The target is a MOSC domain-containing protein from an unclassified Nocardioides. Its binding site consists of short stretches of strand and the loops around them, a largely hydrophobic surface edged with charged side chains. The binder is a 90-residue miniprotein. All structures and binding outcomes described here are computed predictions, not measurements.

Target sequence: MPQFAFDIADVVDLGDDHEGITLIGPPIGTSGGLEIGDTLLVPTVEGDHTPCECVGFPLVDLGPERASWVRVSVGGVMLDEVLVGARATRQA

Starting binder sequence: NKKGSKRTIREKYEREINGSVFTIDVIFEESEEPVDRESVIEQFRSILEHMGVKEDEKEELVALVREIIEFANRNGFSLFLRITRKRLSQ

This is the structural model for those sequences.
């Protein structure tokens, strides 16, 4: 079954006004959507996946070519732990 | 990176639509460049789609964001916004 998924192209810390860190990247599958409190399985540099809580949807301006990219803030992982270039998926 | 001494204004907008409360948190920051309305709206619609927001609900939220952008451009601000949804229990 299709799951909400995207490839992580960038990870940013939007600062003190924003909870968590923000994952940014092209969508792979978006079936069922993504809501606050959903769990994303986030790939880490250690080679595992960490379950992270979705905490918000910041509108990071990515320009017109990337208008459809996912922008989601997550808690439960540090910026330097995320494996950029790998795929995040919503846990069913 | 936008850390520094620029003046910022924080606002919160809420709309209750079809059993959900949508919250849009906005940070306005002084800017020499106008907000690109078309680009921001297109990107905002994509976020709403990722959240599973219905088409009629999208249009109400888009109308609100358009007015926020017009305020920003009239007053020389850039904006950063974040949207969340809370479903009301029934």
């Amino acid at each position: 079954m299709p799951q909400f998924a995207f490839d992580i192209a960038d990870v940013v810390d939007l600062g003190d006004d924003h909870e968590g860190i923000t994952l940014i990247g092209p969508p792979i599958g978006t079936s069922g959507g993504l809501e606050i409190g959903d769990t994303l399985l986030v790939p880490t540099v250690e080679g595992d996946h960490t379950p992270c809580e979705c905490v918000g949807f910041p509108l990071v301006d990515l320009g017109p070519e990337r208008a459809s990219w996912v922008r989601v803030s997550v808690g439960g992982v540090m910026l330097d732990e995320v494996l950029v270039g790998a795929r995040a998926t919503r846990q069913a | 990176n936008k850390k520094g001494s620029k003046r910022t204004i924080r606002e919160k907008y809420e709309r209750e639509i079809n059993g959900s409360v949508f919250t849009i948190d906005v940070i306005f920051e002084e800017s020499e460049e106008p907000v690109d309305r078309e680009s921001v709206i297109e990107q905002f619609r994509s976020i709403l789609e990722h959240m599973g927001v219905k088409e009629d609900e999208k249009e109400e939220l888009v109308a609100l964001v358009r007015e926020i952008i017009e305020f920003a451009n009239r007053n020389g601000f850039s904006l950063f916004l974040r949207i969340t949804r809370k479903r009301l229990s029934q």

The binder's third strand pairs with the target's backbone at Phe57 and Leu59, while its first helix lies across those side chains and the loop that follows them. Every change below is made in the binder, on the running best, which is initially the starting design.

The first variant is p.Arg10Glu/p.Met51Phe. Arg10, on the first strand, forms a salt bridge with the target's Asp17, and the helical Met51 rests on the target's Phe57. Upon these changes, the complex is predicted to form less readily. No reliable pose emerges. Glutamate may repel Asp17, or the rigid ring may crowd Phe57, but the two effects cannot be separated.

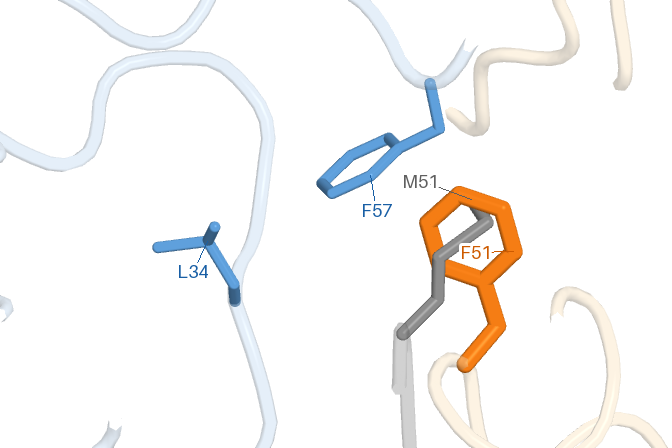
The p.Met51Phe change beside the target's Leu34 and Phe57, with the old side chain gray, the new one orange and target residues blue. Here and below, any dashes link polar atoms that lie close in one sampled model; only those that persist from model to model count as bonds in the text.

In p.Gln43Asn/p.Leu81Asn, the helix loses a glutamine that hydrogen bonds to the target's Asp61, Arg71 and Leu62 backbone, and the third strand loses a leucine lying against the target's Leu59. Predicted binding worsens. The binder's placement becomes uncertain. Asparagine may be too short for the first role and too polar for the second.

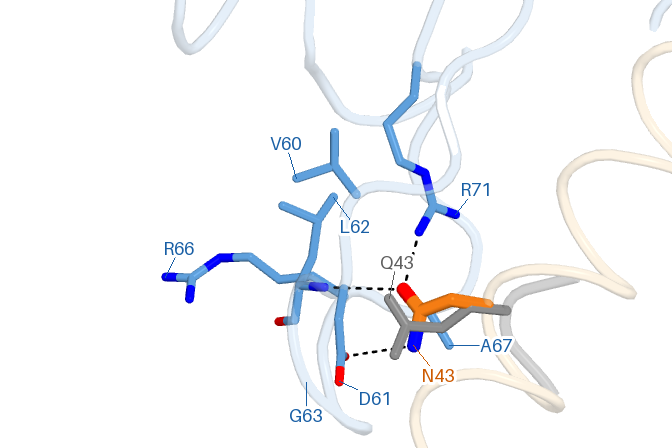
The p.Gln43Asn change among target residues including Asp61, Leu62 and Arg71.

The variant p.Arg10Trp/p.Phe44Leu replaces Asp17's salt-bridge partner and a helical ring that touches the target's Leu59. Modelled binding after these changes is reduced. Without a trustworthy pose, the cause could be either the bulk of tryptophan or the lost aromatic packing.

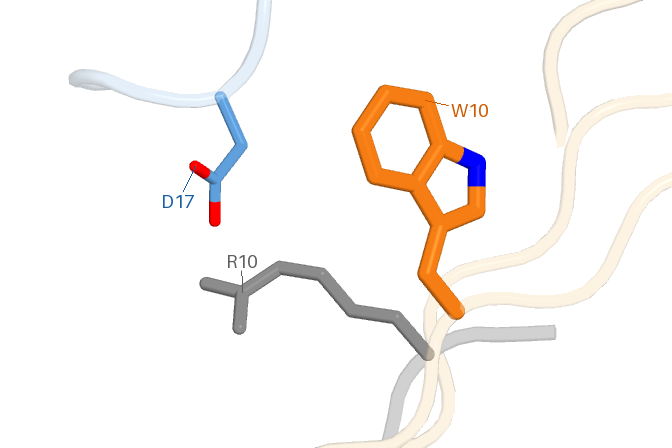
The p.Arg10Trp change near the target's Asp17.

The single change p.Gln43Phe removes the glutamine's hydrogen bonds to the target's Asp61, Leu62 and Arg71. For this variant, the expected strength of binding shrinks. The model finds no convincing arrangement. A phenyl ring cannot replace those bonds, so the position probably needs a polar group.

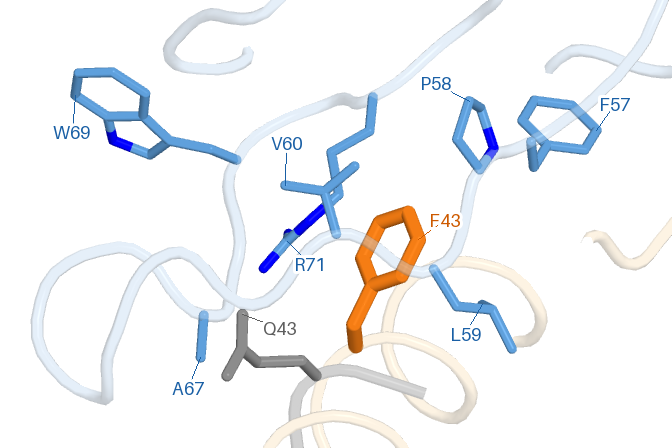
The p.Gln43Phe change with the target's Phe57, Leu59, Ala67 and Arg71 nearby.

Two helical residues become smaller in p.Ser46Gly/p.Ile47Thr. Ser46 hydrogen bonds to the backbone of the target's Ala67, and Ile47 contacts its Phe57, Leu59 and Arg71. In silico, affinity improves, and this variant becomes the running best. Gly46 only grazes Ala67 and Thr47 keeps just Phe57, but the binder's Gln43 gains a hydrogen bond to the target's Gly63 backbone, and its His50 reaches the target's Pro27. Less bulk may let the helix settle more favorably.

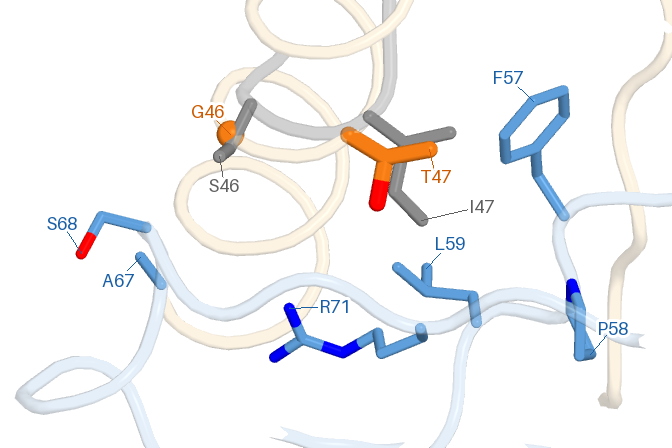
The p.Ser46Gly/p.Ile47Thr changes facing the target's Phe57, Leu59, Ala67 and Arg71.

On the third strand, p.Leu81Met/p.Arg82Val alters the leucine paired with the target's Leu59 and an arginine that touches its Pro58 and bonds to its Val55 backbone. Introduced into the running best, the pair produces a predicted gain in binding and is carried forward. Met81 preserves the leucine's contacts. Val82 gives up the hydrogen bond and nestles against the target's His18 and Pro58. Valine favors strand conformations and suits packing against rings, which may contribute.

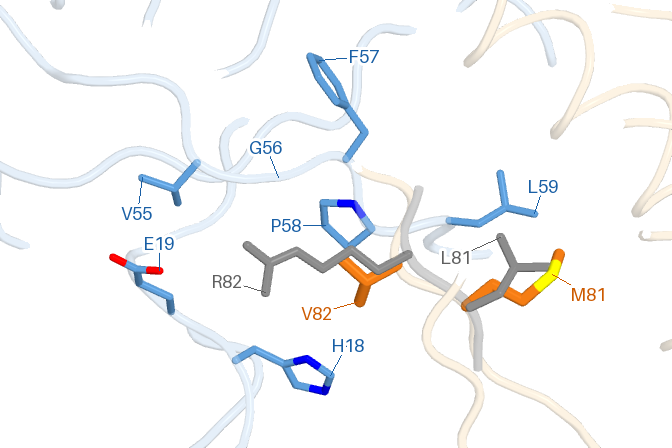
The p.Leu81Met/p.Arg82Val changes beside the target's His18, Val55, Pro58 and Leu59.

The change p.Ser39Ala removes a hydroxyl from a helical residue that merely brushes the target's Gly63 and Pro64. Upon this change, the modelled complex forms far less readily. No dependable pose remains, and the serine's faint contacts do not explain so large a loss.

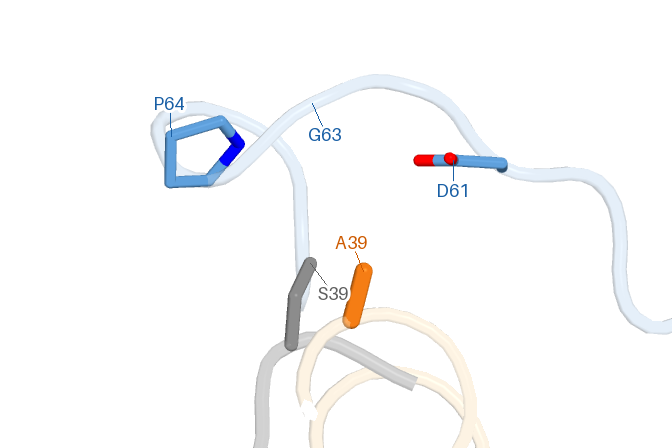
The p.Ser39Ala change near the target's Asp61, Gly63 and Pro64.

Further along the helix, p.His50Thr replaces a histidine that sits against the target's Phe4, Phe57 and Val70 and makes a backbone hydrogen bond with its Leu34. Predicted binding improves greatly, giving a new running best. Thr50 keeps all these contacts, although the binder's Thr47 eases away from Phe57. A compact, branched side chain plausibly fits this hydrophobic patch better than a larger, polar imidazole.

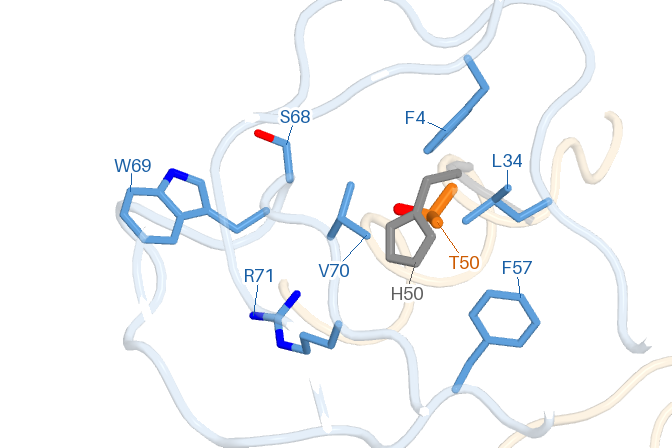
The p.His50Thr change among the target's Phe4, Leu34, Phe57 and Val70.

The variant p.Ser39Arg/p.Glu70Ala changes the serine that skims the target's Asp61, Gly63 and Pro64, along with a second-helix glutamate that has no lasting target contact. Computed binding after these changes is reduced. Ala70 stays clear of the target. Arg39 forms a salt bridge with Asp61, but the binder's Gln43 loses its hydrogen bond to that residue, and its Glu42 leaves the target's Ala67. The arginine may compete with a better partner, though the second change could also matter.

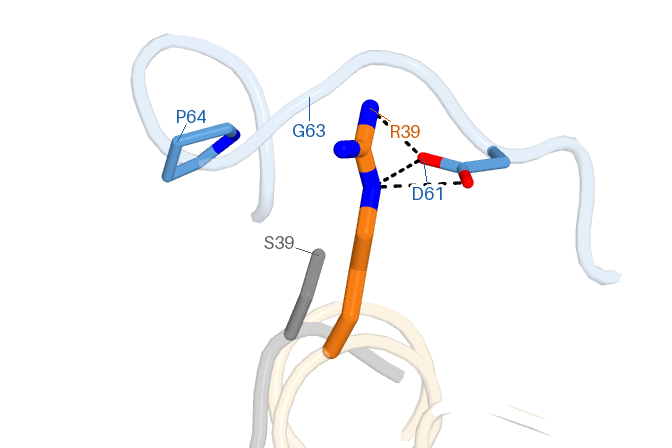
The p.Ser39Arg change beside the target's Asp61, Gly63 and Pro64.

The change p.Lys3Arg affects a loop residue with no regular contact with the target. For this variant, the predicted strength of binding persists, and the running best stands. Arg3 also makes no stable contact, as might be expected of a conservative swap outside the interface.

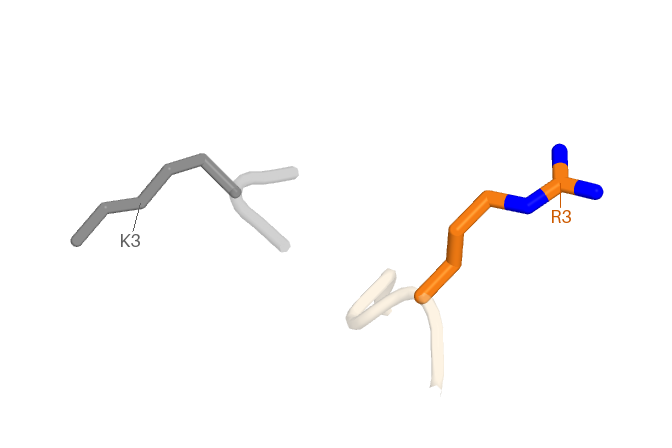
The p.Lys3Arg change, with the old binder overlaid on the new pose and no target residue near enough to draw.

In p.Lys12Arg/p.Met81Leu, a first-strand lysine without a steady target partner is replaced, as is the methionine paired with the target's Leu59. In silico, affinity is on par with the running best, and neither change is kept. Arg12 finds no partner, while Leu81 reproduces the methionine's contacts. Either hydrophobic residue seems adequate, suggesting that the earlier gain on this strand owed more to Val82.

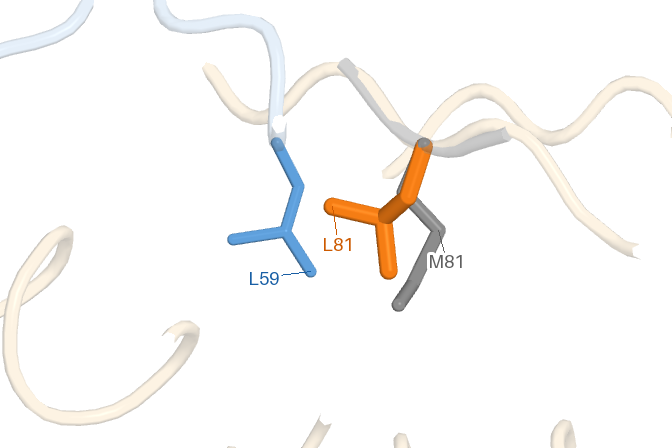
The p.Met81Leu change against the target's Leu59.

The change p.Ile83Tyr alters a strand residue whose backbone bonds to the target's Phe57. Introduced into the running best, it produces a large loss in predicted binding. The backbone bond survives, so the contacts leave the loss unexplained. Tyrosine may be too bulky for the space isoleucine fills.

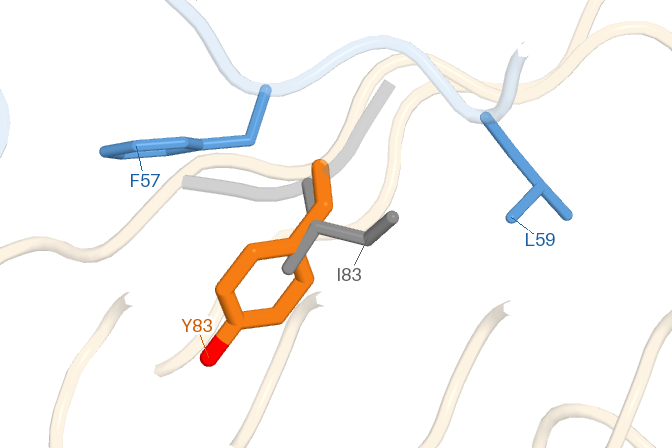
The p.Ile83Tyr change near the target's Phe57 and Leu59.

The variant p.Glu42Leu/p.Thr50Gln replaces helical residues that touch the target's Ala67 and its Phe4, Phe57 and Val70 patch, respectively. Upon these changes, the complex is expected to form far less readily. Leu42 adds contact with the target's Pro64, but Gln50 loses Phe57. A long polar side chain probably suits the patch poorly, although Leu42 may share responsibility.

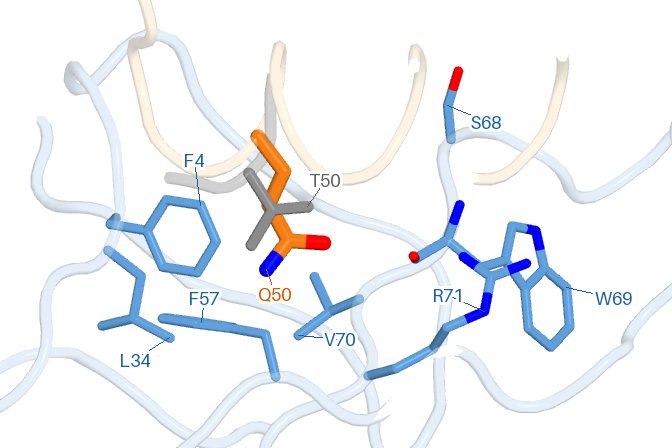
The p.Thr50Gln change among the target's Phe4, Leu34, Phe57 and Val70.

The change p.Arg10Met, made alone, removes the arginine that lies against the target's Asp17 and pairs with its charge. Predicted binding holds, and the running best keeps its arginine. Met10 has no consistent target contact, so the salt bridge appears dispensable. The earlier losses involving this position more likely reflect the particular replacements or their companion changes.

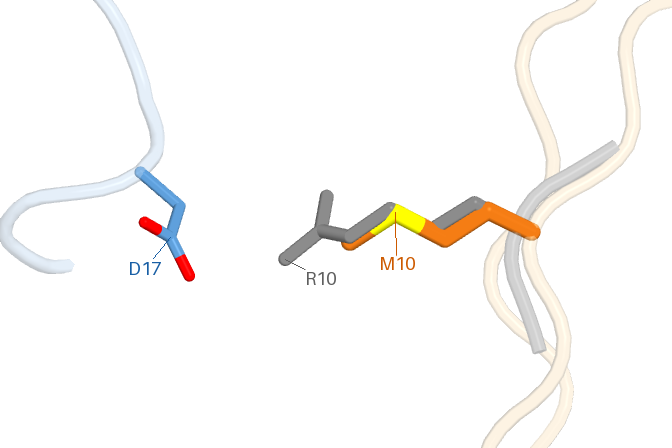
The p.Arg10Met change near the target's Asp17.

The variant p.Gly46Ser/p.Thr47Ile restores the starting residues where glycine lightly touches the target's Ala67 and Ser68, and threonine its Phe57, Leu59, Ala67 and Arg71. Modelled binding after these changes is sharply reduced. Both restored residues recover their original contacts, but the binder's Gln43 loses the target's Gly63, and its Thr50 loses the target's Val70. Bulk here seems to hold the helix away from more valuable interactions.

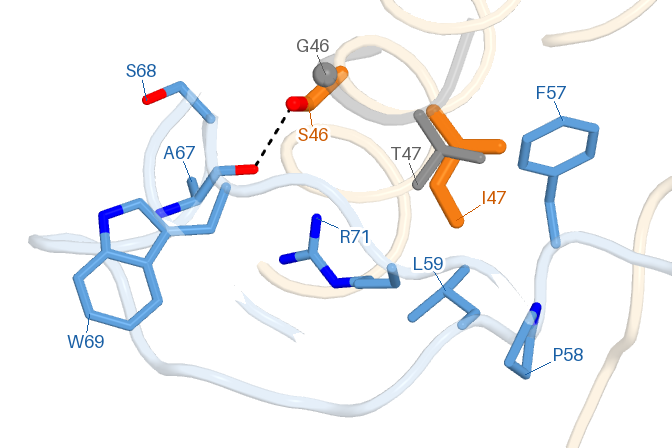
The p.Gly46Ser/p.Thr47Ile changes facing the target's Phe57, Leu59, Ala67 and Arg71.

In p.Arg10His/p.Thr84Leu, Asp17's partner changes together with a third-strand threonine resting on the target's Ile36. For this variant, the predicted strength of binding shrinks greatly. His10 and Leu84 scarcely reach their respective partners, and the binder's Gln43 loses its hydrogen bonds to the target's Asp61 and Leu62. Since methionine is tolerated at position 10, Leu84 is the likelier cause, perhaps by shifting the strand, but it is not tested alone.

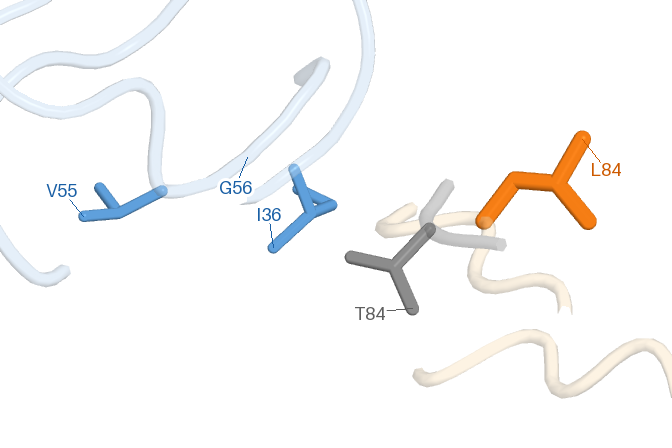
The p.Thr84Leu change beside the target's Ile36, Val55 and Gly56.

The best design overall is p.Ser46Gly/p.Ile47Thr/p.His50Thr/p.Leu81Met/p.Arg82Val. It has a confidently modelled interface and is predicted to bind far better than the starting design.

Final binder sequence: NKKGSKRTIREKYEREINGSVFTIDVIFEESEEPVDRESVIEQFRGTLETMGVKEDEKEELVALVREIIEFANRNGFSLFMVITRKRLSQ

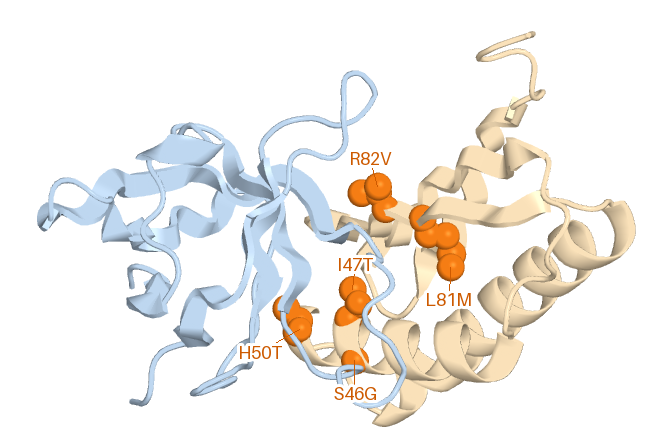
The whole final complex, with the target pale blue, the binder pale orange and side chains that differ from the start as orange spheres.

Against this target, the predictions favor a binder strand that pairs with the backbone of Phe57 and Leu59. That strand does well with methionine or leucine at 81, valine at 82 against the target's His18 and Pro58, isoleucine at 83, and threonine at 84 against the target's Ile36. On the binder's helix, they favor glutamine at 43 to bond with the target's Asp61 to Gly63 loop and Arg71, serine at 39, a small pair at 46 and 47, and threonine at 50 against the target's Phe4, Phe57 and Val70. They disfavor aromatic rings at 43 and 83, larger polar residues at 50, and added contacts that displace Gln43 or Thr50. Close fit appears to matter more than salt bridges at the rim.